# Side-chain swaps in an antibody Fv against a RelE/ParE family toxin

Our target is a type II toxin-antitoxin system RelE/ParE family toxin from Gammaproteobacteria.

Target sequence: LKQFDDSFWLLAENPDIGKACDEIRNGYRKFPQGSHVIFYRQIGSQNIEIIRILHKSMDVNPIFGA

Starting Fv, with heavy (H:) and light (L:) chains each numbered sequentially: VH: EVQLQQSGTVLARPGASVKMSCEASGYTFTDIAIHWVKQRPGQGLEWIGAIYLEDGDTSYIQKFKGKAKLTAVTSTTSVYMELSSLTNEDSAVYYCTLFDFRHLDAYWGQGTLVTVSA VL: EIVLTQSPVTLSVTPGDSVSLSCRASRDISGLLHWFQQTSHESPRLLIKYARILASGIPSRFSGSGSGTDFTLSINSVETEDFGMYFCQQVDNLPYTFGGGTKLEIK

Predicted structure:
Amino acid sequence: LKQFDDSFWLLAENPDIGKACDEIRNGYRKFPQGSHVIFYRQIGSQNIEIIRILHKSMDVNPIFGA
Amino acid sequence: EVQLQQSGTVLARPGASVKMSCEASGYTFTDIAIHWVKQRPGQGLEWIGAIYLEDGDTSYIQKFKGKAKLTAVTSTTSVYMELSSLTNEDSAVYYCTLFDFRHLDAYWGQGTLVTVSA
Amino acid sequence: EIVLTQSPVTLSVTPGDSVSLSCRASRDISGLLHWFQQTSHESPRLLIKYARILASGIPSRFSGSGSGTDFTLSINSVETEDFGMYFCQQVDNLPYTFGGGTKLEIK
């Protein structure tokens, strides 16, 4: 979890740098980090919610119910 | 500080293969990928592929599938790129590079010069 | 594969001039773009990460802007050490392709 701390702060200050993934859920964004992907959404002007951190090999459909 | 040390200059004949190395040091994280980039003299940067040190997974741009092969020794932080069936078009400098997500910074090796001549 | 198109190919300027370099992506990559500088015979170095964040140790005369498909690297008051090649790279989707580069040269 510590390995993601700088990415969390980056995304909080710059919530629009991640790729929109509205096909999963409207408002969700994803940000690649190594072999993982951070899924997050903006909940305030400089506030984000970390939804999940998934390994790049995982199928997102079962996890997000699509 | 993170450092990438690459193996030395290679002189090769057409049709041969070359294997070059990249050794990473000075980092304190485990989830990294080593990327390889080609640069012909006077030309731009061309992404070749990447290898993820966690599981050895690889990715290649289509042009280099079957041309380049990336391998890693997970007990050390050494990665290798082998180029096969060399032609004059393979004469270039080859860089290894990594992005350190803990510090959000990029590091590049010094490059390996490959010269293919008859 | 995402294609990055940089323009101009060559930019000739006098030290002290301010310049802008363009990188355009063939599809929306949000802010997932890095800028690199390569001077004379050296390895590239990171200038701007994620379109607009200055990398460590990079002078404040460099800045970046843009999101989606259109990105700009700006140099305010070019200094003599700034001459060289500038490349953009997208980090949205593998393969992480580069633009063709812009050469910044002395007029």

Every structure and binding effect we discuss is computed, and none is measured.

## Trial 1: H:p.Phe101Asn

We begin with H:p.Phe101Asn, which comes out behind the starting design, our baseline, in the prediction. In CDR-H3, H:Phe101 lies against the target's Gln33 and Gly34 (residues without a prefix are always the target's). With asparagine, the Fv has no reliable placement. A small polar amide probably cannot replace the ring's broad surface.

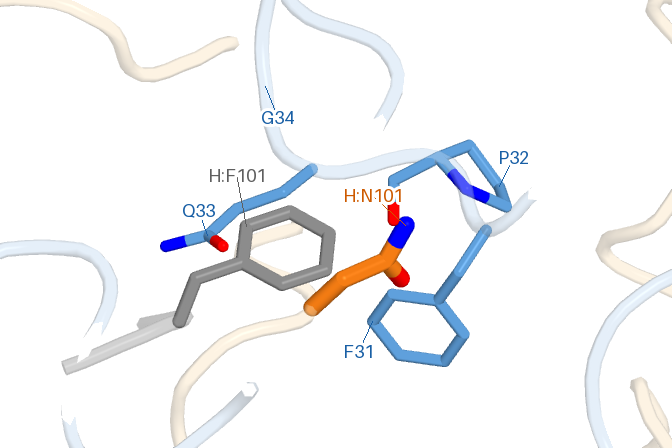
H:p.Phe101Asn, laid onto the baseline's pose near Gln33 and Gly34, with the old side chain gray, the new one orange and target residues blue. Throughout, dashed lines are the polar contacts of just the one model drawn; only those that persist from model to model count as bonds in the text.

## Trial 2: H:p.Asp31Thr and L:p.Leu32Asn

Pairing H:p.Asp31Thr with L:p.Leu32Asn gives a large predicted loss. H:Asp31, in CDR-H1, hydrogen-bonds to Ser35 and His36, while L:Leu32, in CDR-L1, rests on Phe31 and Pro32. The variant's binding mode is uncertain. Losing the carboxylate could hurt, as could making a hydrophobic contact polar, and we cannot separate the two.

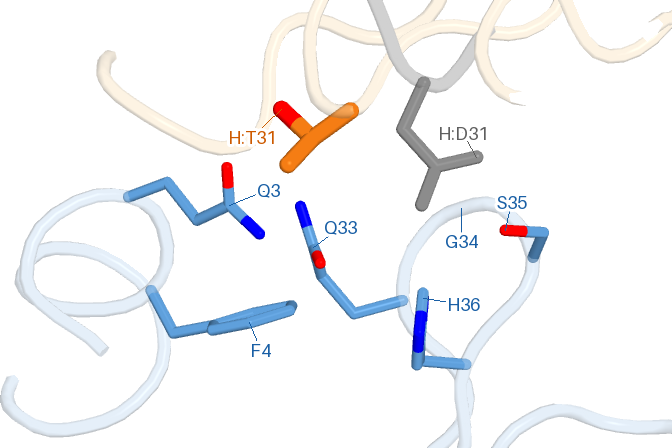
H:p.Asp31Thr with Gly34, Ser35 and His36.

## Trial 3: L:p.Ile53Leu and L:p.Leu94Glu

With L:p.Ile53Leu and L:p.Leu94Glu, the Fv is predicted to bind more tightly. In CDR-L2, L:Ile53 touches Leu10 and Asn14, and leucine keeps only Asn14. Position L:94, in CDR-L3, has no stable contact before or after.

Elsewhere, L:Asp28 settles against Lys19 and L:Leu32 against Ile17, while H:Glu54 loses its hydrogen bond to His55 and H:Asp55 its salt bridge to Lys56. This mixed picture credits neither swap in particular. Both enter the baseline.

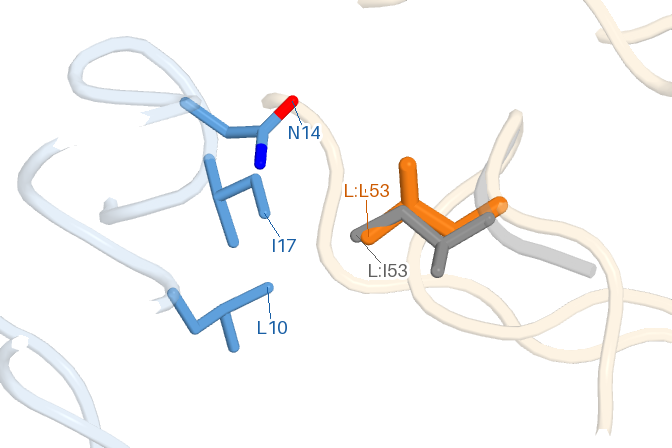
L:p.Ile53Leu with Leu10, Asn14 and Ile17.

## Trial 4: H:p.Phe101Leu and L:p.Tyr50Trp

Next come H:p.Phe101Leu and L:p.Tyr50Trp, which together score far below the baseline. H:Phe101 now sits on Phe31 and Gln33, and L:Tyr50, in CDR-L2, covers Leu10, Ile17 and Phe31. The variant cannot be placed with confidence. Both replacements can make hydrophobic contacts, so shape may be the trouble: leucine lacks a flat face, and tryptophan needs more room.

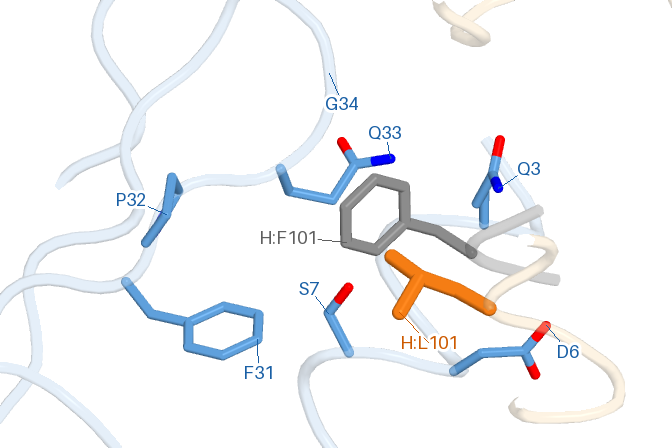
H:p.Phe101Leu with Phe31, Pro32, Gln33 and Gly34.

## Trial 5: H:p.His103Arg and L:p.Leu53Ile

H:p.His103Arg, together with the reversion L:p.Leu53Ile, brings a predicted gain. At H:103, in CDR-H3, neither side chain holds a lasting contact. The restored L:Ile53 only grazes Leu10, Asn14 and Ile17, where leucine rested on Asn14. L:Arg27 also comes near Lys19, a pairing of like charges that would normally be unfavorable. The contacts do not explain the gain, and we carry both swaps forward.

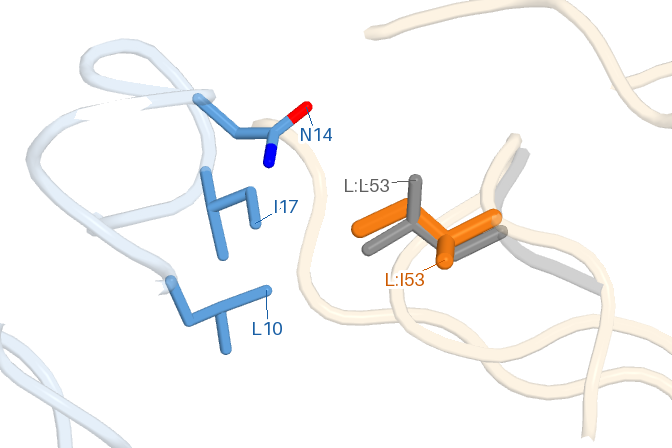
L:p.Leu53Ile with Leu10, Asn14 and Ile17.

## Trial 6: H:p.Phe29Ile and L:p.Arg52His

The variant with H:p.Phe29Ile and L:p.Arg52His is predicted to bind more weakly. In CDR-H1, isoleucine keeps the contact that H:Phe29 makes with Gln3. In CDR-L2, L:Arg52's salt bridge to Asp16 gives way to a histidine hydrogen bond with Asn14. A shorter, mostly neutral side chain is a poorer partner for aspartate, which may explain the loss, though H:Ile29 could contribute.

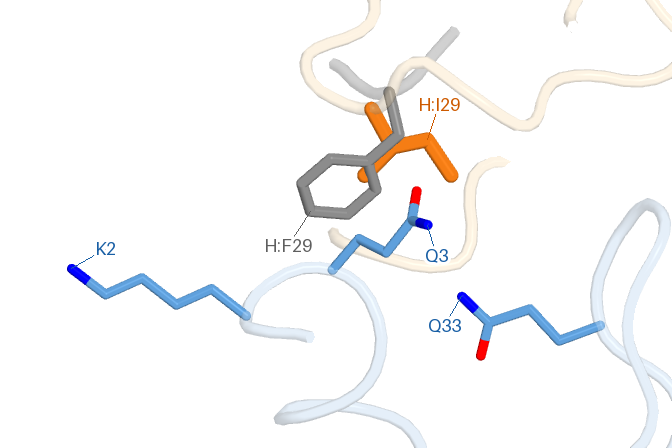
H:p.Phe29Ile with Lys2, Gln3 and Gln33.

## Trial 7: H:p.Phe29Ile and H:p.Phe101Thr

Combining H:p.Phe29Ile with H:p.Phe101Thr yields a predicted loss. This time H:Ile29 hardly reaches Gln3, and H:Thr101 keeps Gln33 but lets go of Phe31. H:Tyr52 comes away from Gly34 and Ser35, and H:Arg102 loses its salt bridge to Asp6. New contacts, including hydrogen bonds from L:Tyr50 to Gln33 and L:Arg52 to Asn14, apparently do not make up for removing both rings.

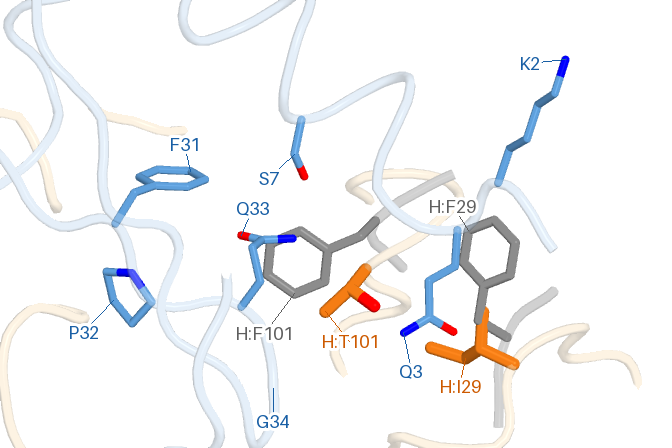
H:p.Phe101Thr and H:p.Phe29Ile with Gln3, Phe31 and Gln33.

## Trial 8: L:p.Leu32Gln and L:p.Val91Ile

L:p.Leu32Gln plus L:p.Val91Ile comes out far behind in the prediction. Glutamine trades leucine's packing against Ile17, Phe31 and Pro32 for a hydrogen bond to the Ile17 backbone. In CDR-L3, L:Val91 brushes Pro32, while isoleucine makes no consistent contact.

Notice the neighbors: L:Ser30 and L:Gly31 lose their hydrogen bonds to the backbones of Gly18 and Ile17. Leucine may help seat this whole loop, although the second swap clouds that inference.

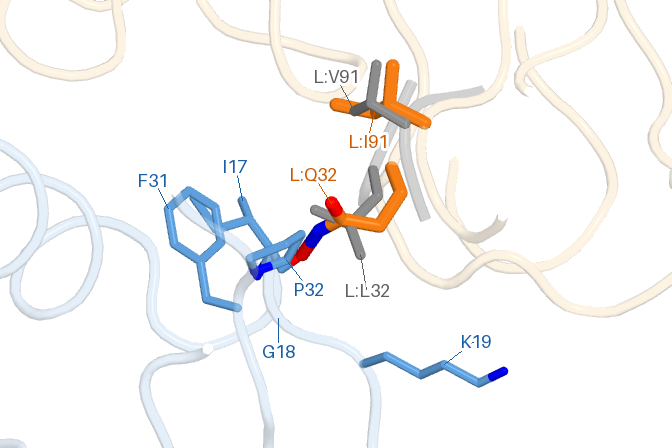
L:p.Leu32Gln and L:p.Val91Ile with Ile17, Phe31 and Pro32.

## Trial 9: H:p.Tyr52Lys and L:p.Asp92Gln

For H:p.Tyr52Lys with L:p.Asp92Gln, predicted binding is much weaker. In CDR-H2, H:Tyr52 lies across Gly34, Ser35 and Lys56, whereas lysine just skims Ser35. In CDR-L3, neutral glutamine gives up L:Asp92's salt bridge to Lys19. The bridge from H:Asp57 to Lys56 disappears too. Both swaps make the binder more positive near a target lysine, so charge may compound the lost packing.

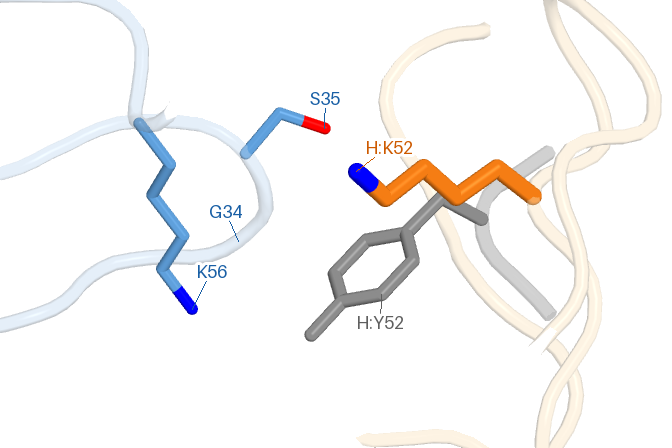
H:p.Tyr52Lys with Gly34, Ser35 and Lys56.

## Trial 10: L:p.Leu32Ile

On its own, L:p.Leu32Ile produces a large predicted loss. Isoleucine retains Pro32 but loses Ile17 and Phe31, and H:Phe101 also slips off Phe31. New hydrogen bonds form from H:Thr30 to Gln3 and from L:Ser30 to the Ile17 backbone, without rescuing it.

Why should an isomer matter so much? Isoleucine branches closer to the backbone, and this patch seems to need leucine's shape as well as its hydrophobicity. That also fits the asparagine and glutamine variants.

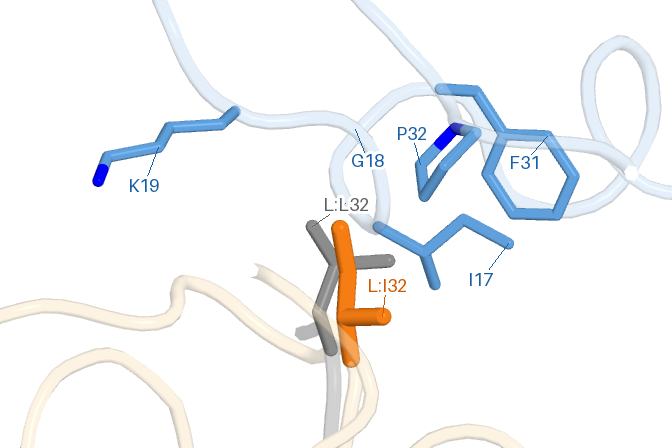
L:p.Leu32Ile with Ile17, Phe31 and Pro32.

## Trial 11: L:p.Ser30Asp

Now take L:p.Ser30Asp, which scores far below the baseline. L:Ser30, in CDR-L1, hydrogen-bonds to the Gly18 backbone and nestles against Lys19. With aspartate, no dependable pose emerges. You might expect an acid to suit a nearby lysine, but it is bulkier than serine and cannot donate a hydrogen bond. A small hydroxyl probably fits this loop better.

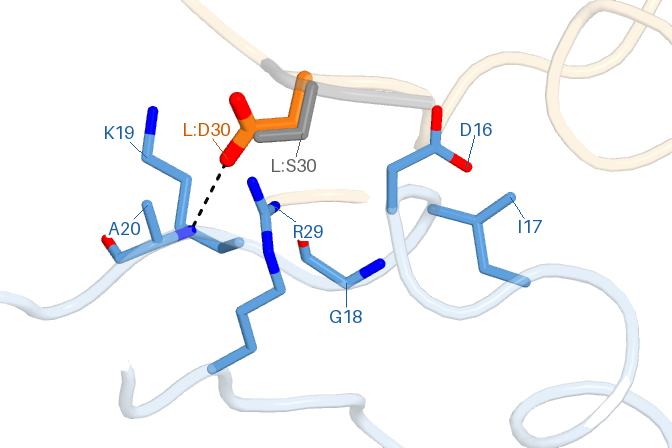
L:p.Ser30Asp with Asp16, Gly18 and Lys19.

## Trial 12: H:p.Phe101Tyr and L:p.Tyr50Val

A large predicted loss follows from H:p.Phe101Tyr and L:p.Tyr50Val. The original rings both touch Phe31, and the variant's pose is unresolved. Valine is probably too short to span Leu10, Ile17 and Phe31, and the added hydroxyl at H:101 may be hard to accommodate. We cannot tell whether H:Tyr101 would be tolerated alone.

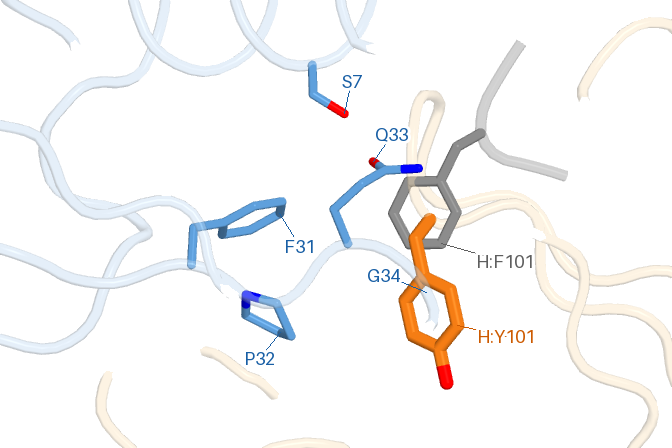
H:p.Phe101Tyr with Phe31, Gln33 and Gly34.

## Trial 13: H:p.Leu104Glu and L:p.Ser30Thr

With H:p.Leu104Glu and L:p.Ser30Thr, the Fv is predicted to bind far more weakly. In the baseline, H:Leu104 of CDR-H3 rests on Leu10, and L:Ser30 bonds to the Gly18 backbone. The variant has no trustworthy pose. Glutamate would bring charge to a hydrophobic contact, and threonine keeps the hydroxyl but adds a methyl that may crowd the loop. Either could be responsible.

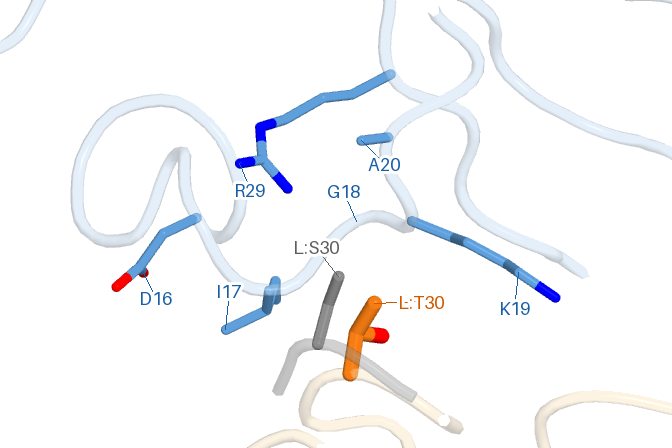
L:p.Ser30Thr with Ile17, Gly18 and Lys19.

## Trial 14: H:p.Glu54Ala and H:p.Arg102Ile

The pair H:p.Glu54Ala and H:p.Arg102Ile lands far behind in the prediction. H:Glu54, in CDR-H2, only brushes Ser35 and His36, while H:Arg102, in CDR-H3, forms a salt bridge with Asp6. Where the variant sits is unclear. Isoleucine cannot pair with Asp6, which makes it the likelier cause, though neither swap is tested alone.

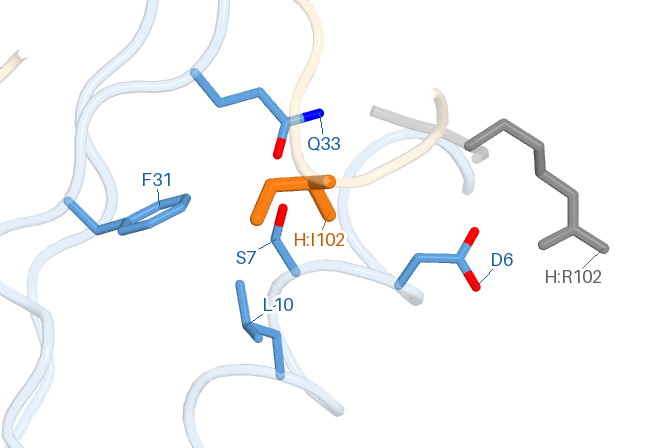
H:p.Arg102Ile, laid onto the baseline's pose, with Asp6, Ser7 and Leu10.

## Trial 15: L:p.Tyr50Gly

The single swap L:p.Tyr50Gly scores far below the baseline. It removes the side chain covering Leu10, Ile17 and Phe31, and the complex no longer takes a well-defined arrangement. Glycine may also loosen the loop. Alongside the paired tryptophan and valine trials, this suggests that the patch suits a ring of about tyrosine's size.

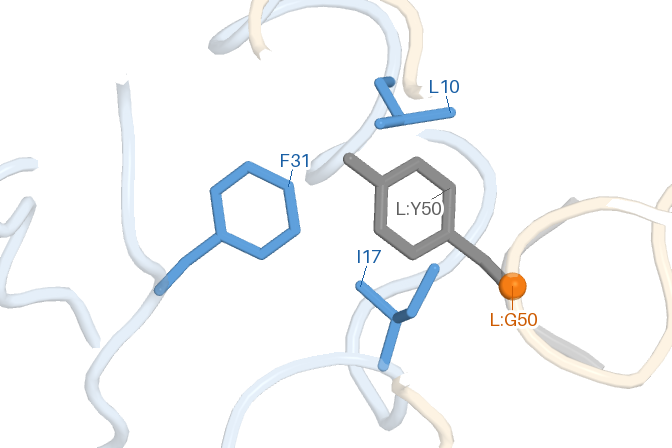
L:p.Tyr50Gly with Leu10, Ile17 and Phe31.

## Trial 16: L:p.Leu32Asn and L:p.Val91Phe

Together, L:p.Leu32Asn and L:p.Val91Phe incur a large predicted loss. L:Leu32 fits against Ile17, Phe31 and Pro32, with L:Val91 lightly touching Pro32, and the variant cannot be positioned reliably. Asparagine's polarity probably suits this patch poorly. Phenylalanine may add crowding, but we never see L:91 change without L:32.

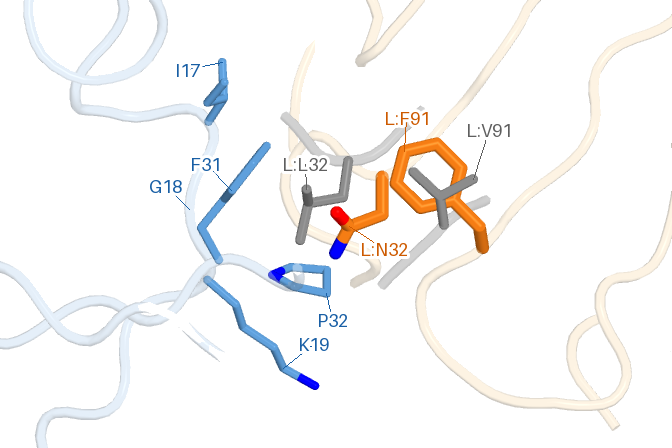
L:p.Leu32Asn and L:p.Val91Phe with Ile17, Phe31 and Pro32.

## Trial 17: L:p.Tyr96Gln

The swap L:p.Tyr96Gln comes out ahead in the prediction. At this CDR-L3 position, neither tyrosine nor glutamine holds a steady contact with the target. L:Arg27 no longer sits close to Lys19, which could ease repulsion, but that also happens in trials 6, 9 and 10, which score below their baseline. The contacts leave the gain largely unexplained, and the swap joins the baseline.

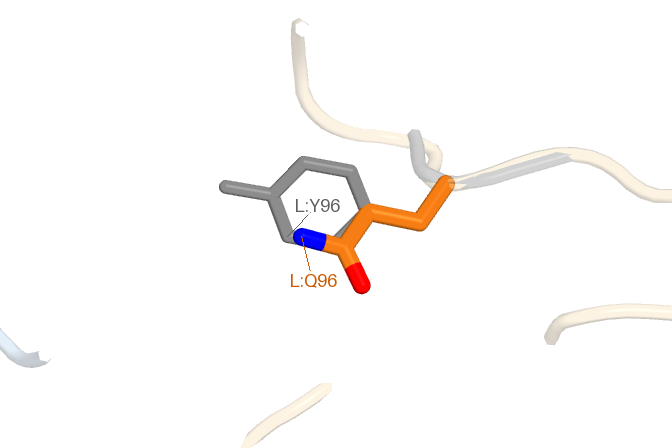
L:p.Tyr96Gln, with no target residue close enough to draw.

## The resulting design

The best design overall is that of trial 17. It carries H:p.His103Arg, L:p.Leu94Glu and L:p.Tyr96Gln, with L:Ile53 back as it began. It is predicted to bind far more tightly than the start, and its interface is modelled with confidence.

Final sequence: VH: EVQLQQSGTVLARPGASVKMSCEASGYTFTDIAIHWVKQRPGQGLEWIGAIYLEDGDTSYIQKFKGKAKLTAVTSTTSVYMELSSLTNEDSAVYYCTLFDFRRLDAYWGQGTLVTVSA VL: EIVLTQSPVTLSVTPGDSVSLSCRASRDISGLLHWFQQTSHESPRLLIKYARILASGIPSRFSGSGSGTDFTLSINSVETEDFGMYFCQQVDNEPQTFGGGTKLEIK

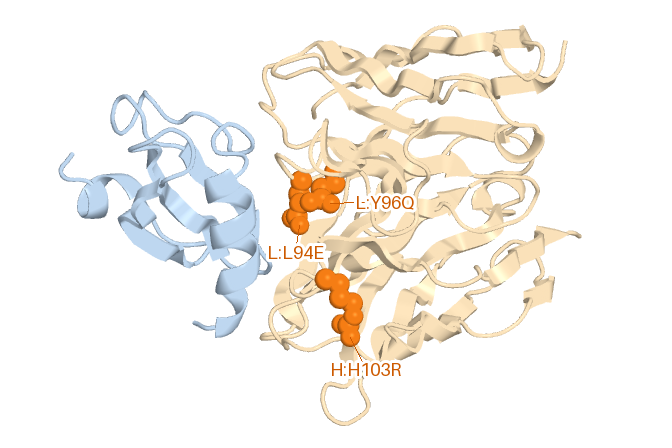
The whole final complex, with the target pale blue, the binder pale orange and side chains that differ from the start as orange spheres.

## What this target wants from a binder

The predictions favor closely fitted hydrophobic side chains around the target's Phe31: leucine at L:32, tyrosine at L:50 and phenylalanine at H:101. They also favor a small serine at L:30, which joins the backbones of L:Asp28 and L:Gly31 in hydrogen bonding to the loop from Ile17 to Lys19. Single swaps support each of these four side-chain choices.

With less certainty, since the evidence comes from paired swaps, they favor complementary charges: H:Arg102 for Asp6, L:Arg52 for Asp16 and L:Asp92 for Lys19. The same caution applies to H:Asp31 bonding with Ser35 and His36, the rings of H:Tyr52 and H:Phe29, and H:Leu104 on Leu10. H:Asp57 pairs with Lys56 but is never varied.

They disfavor putting polar groups on the hydrophobic patches, shrinking the rings, enlarging L:Ser30 and removing salt bridges. Even the step from leucine to isoleucine is costly at L:32. The room for predicted gains seems to lie at CDR3 positions without steady target contact, so the predictions favor preserving the fitted core and varying the residues around it.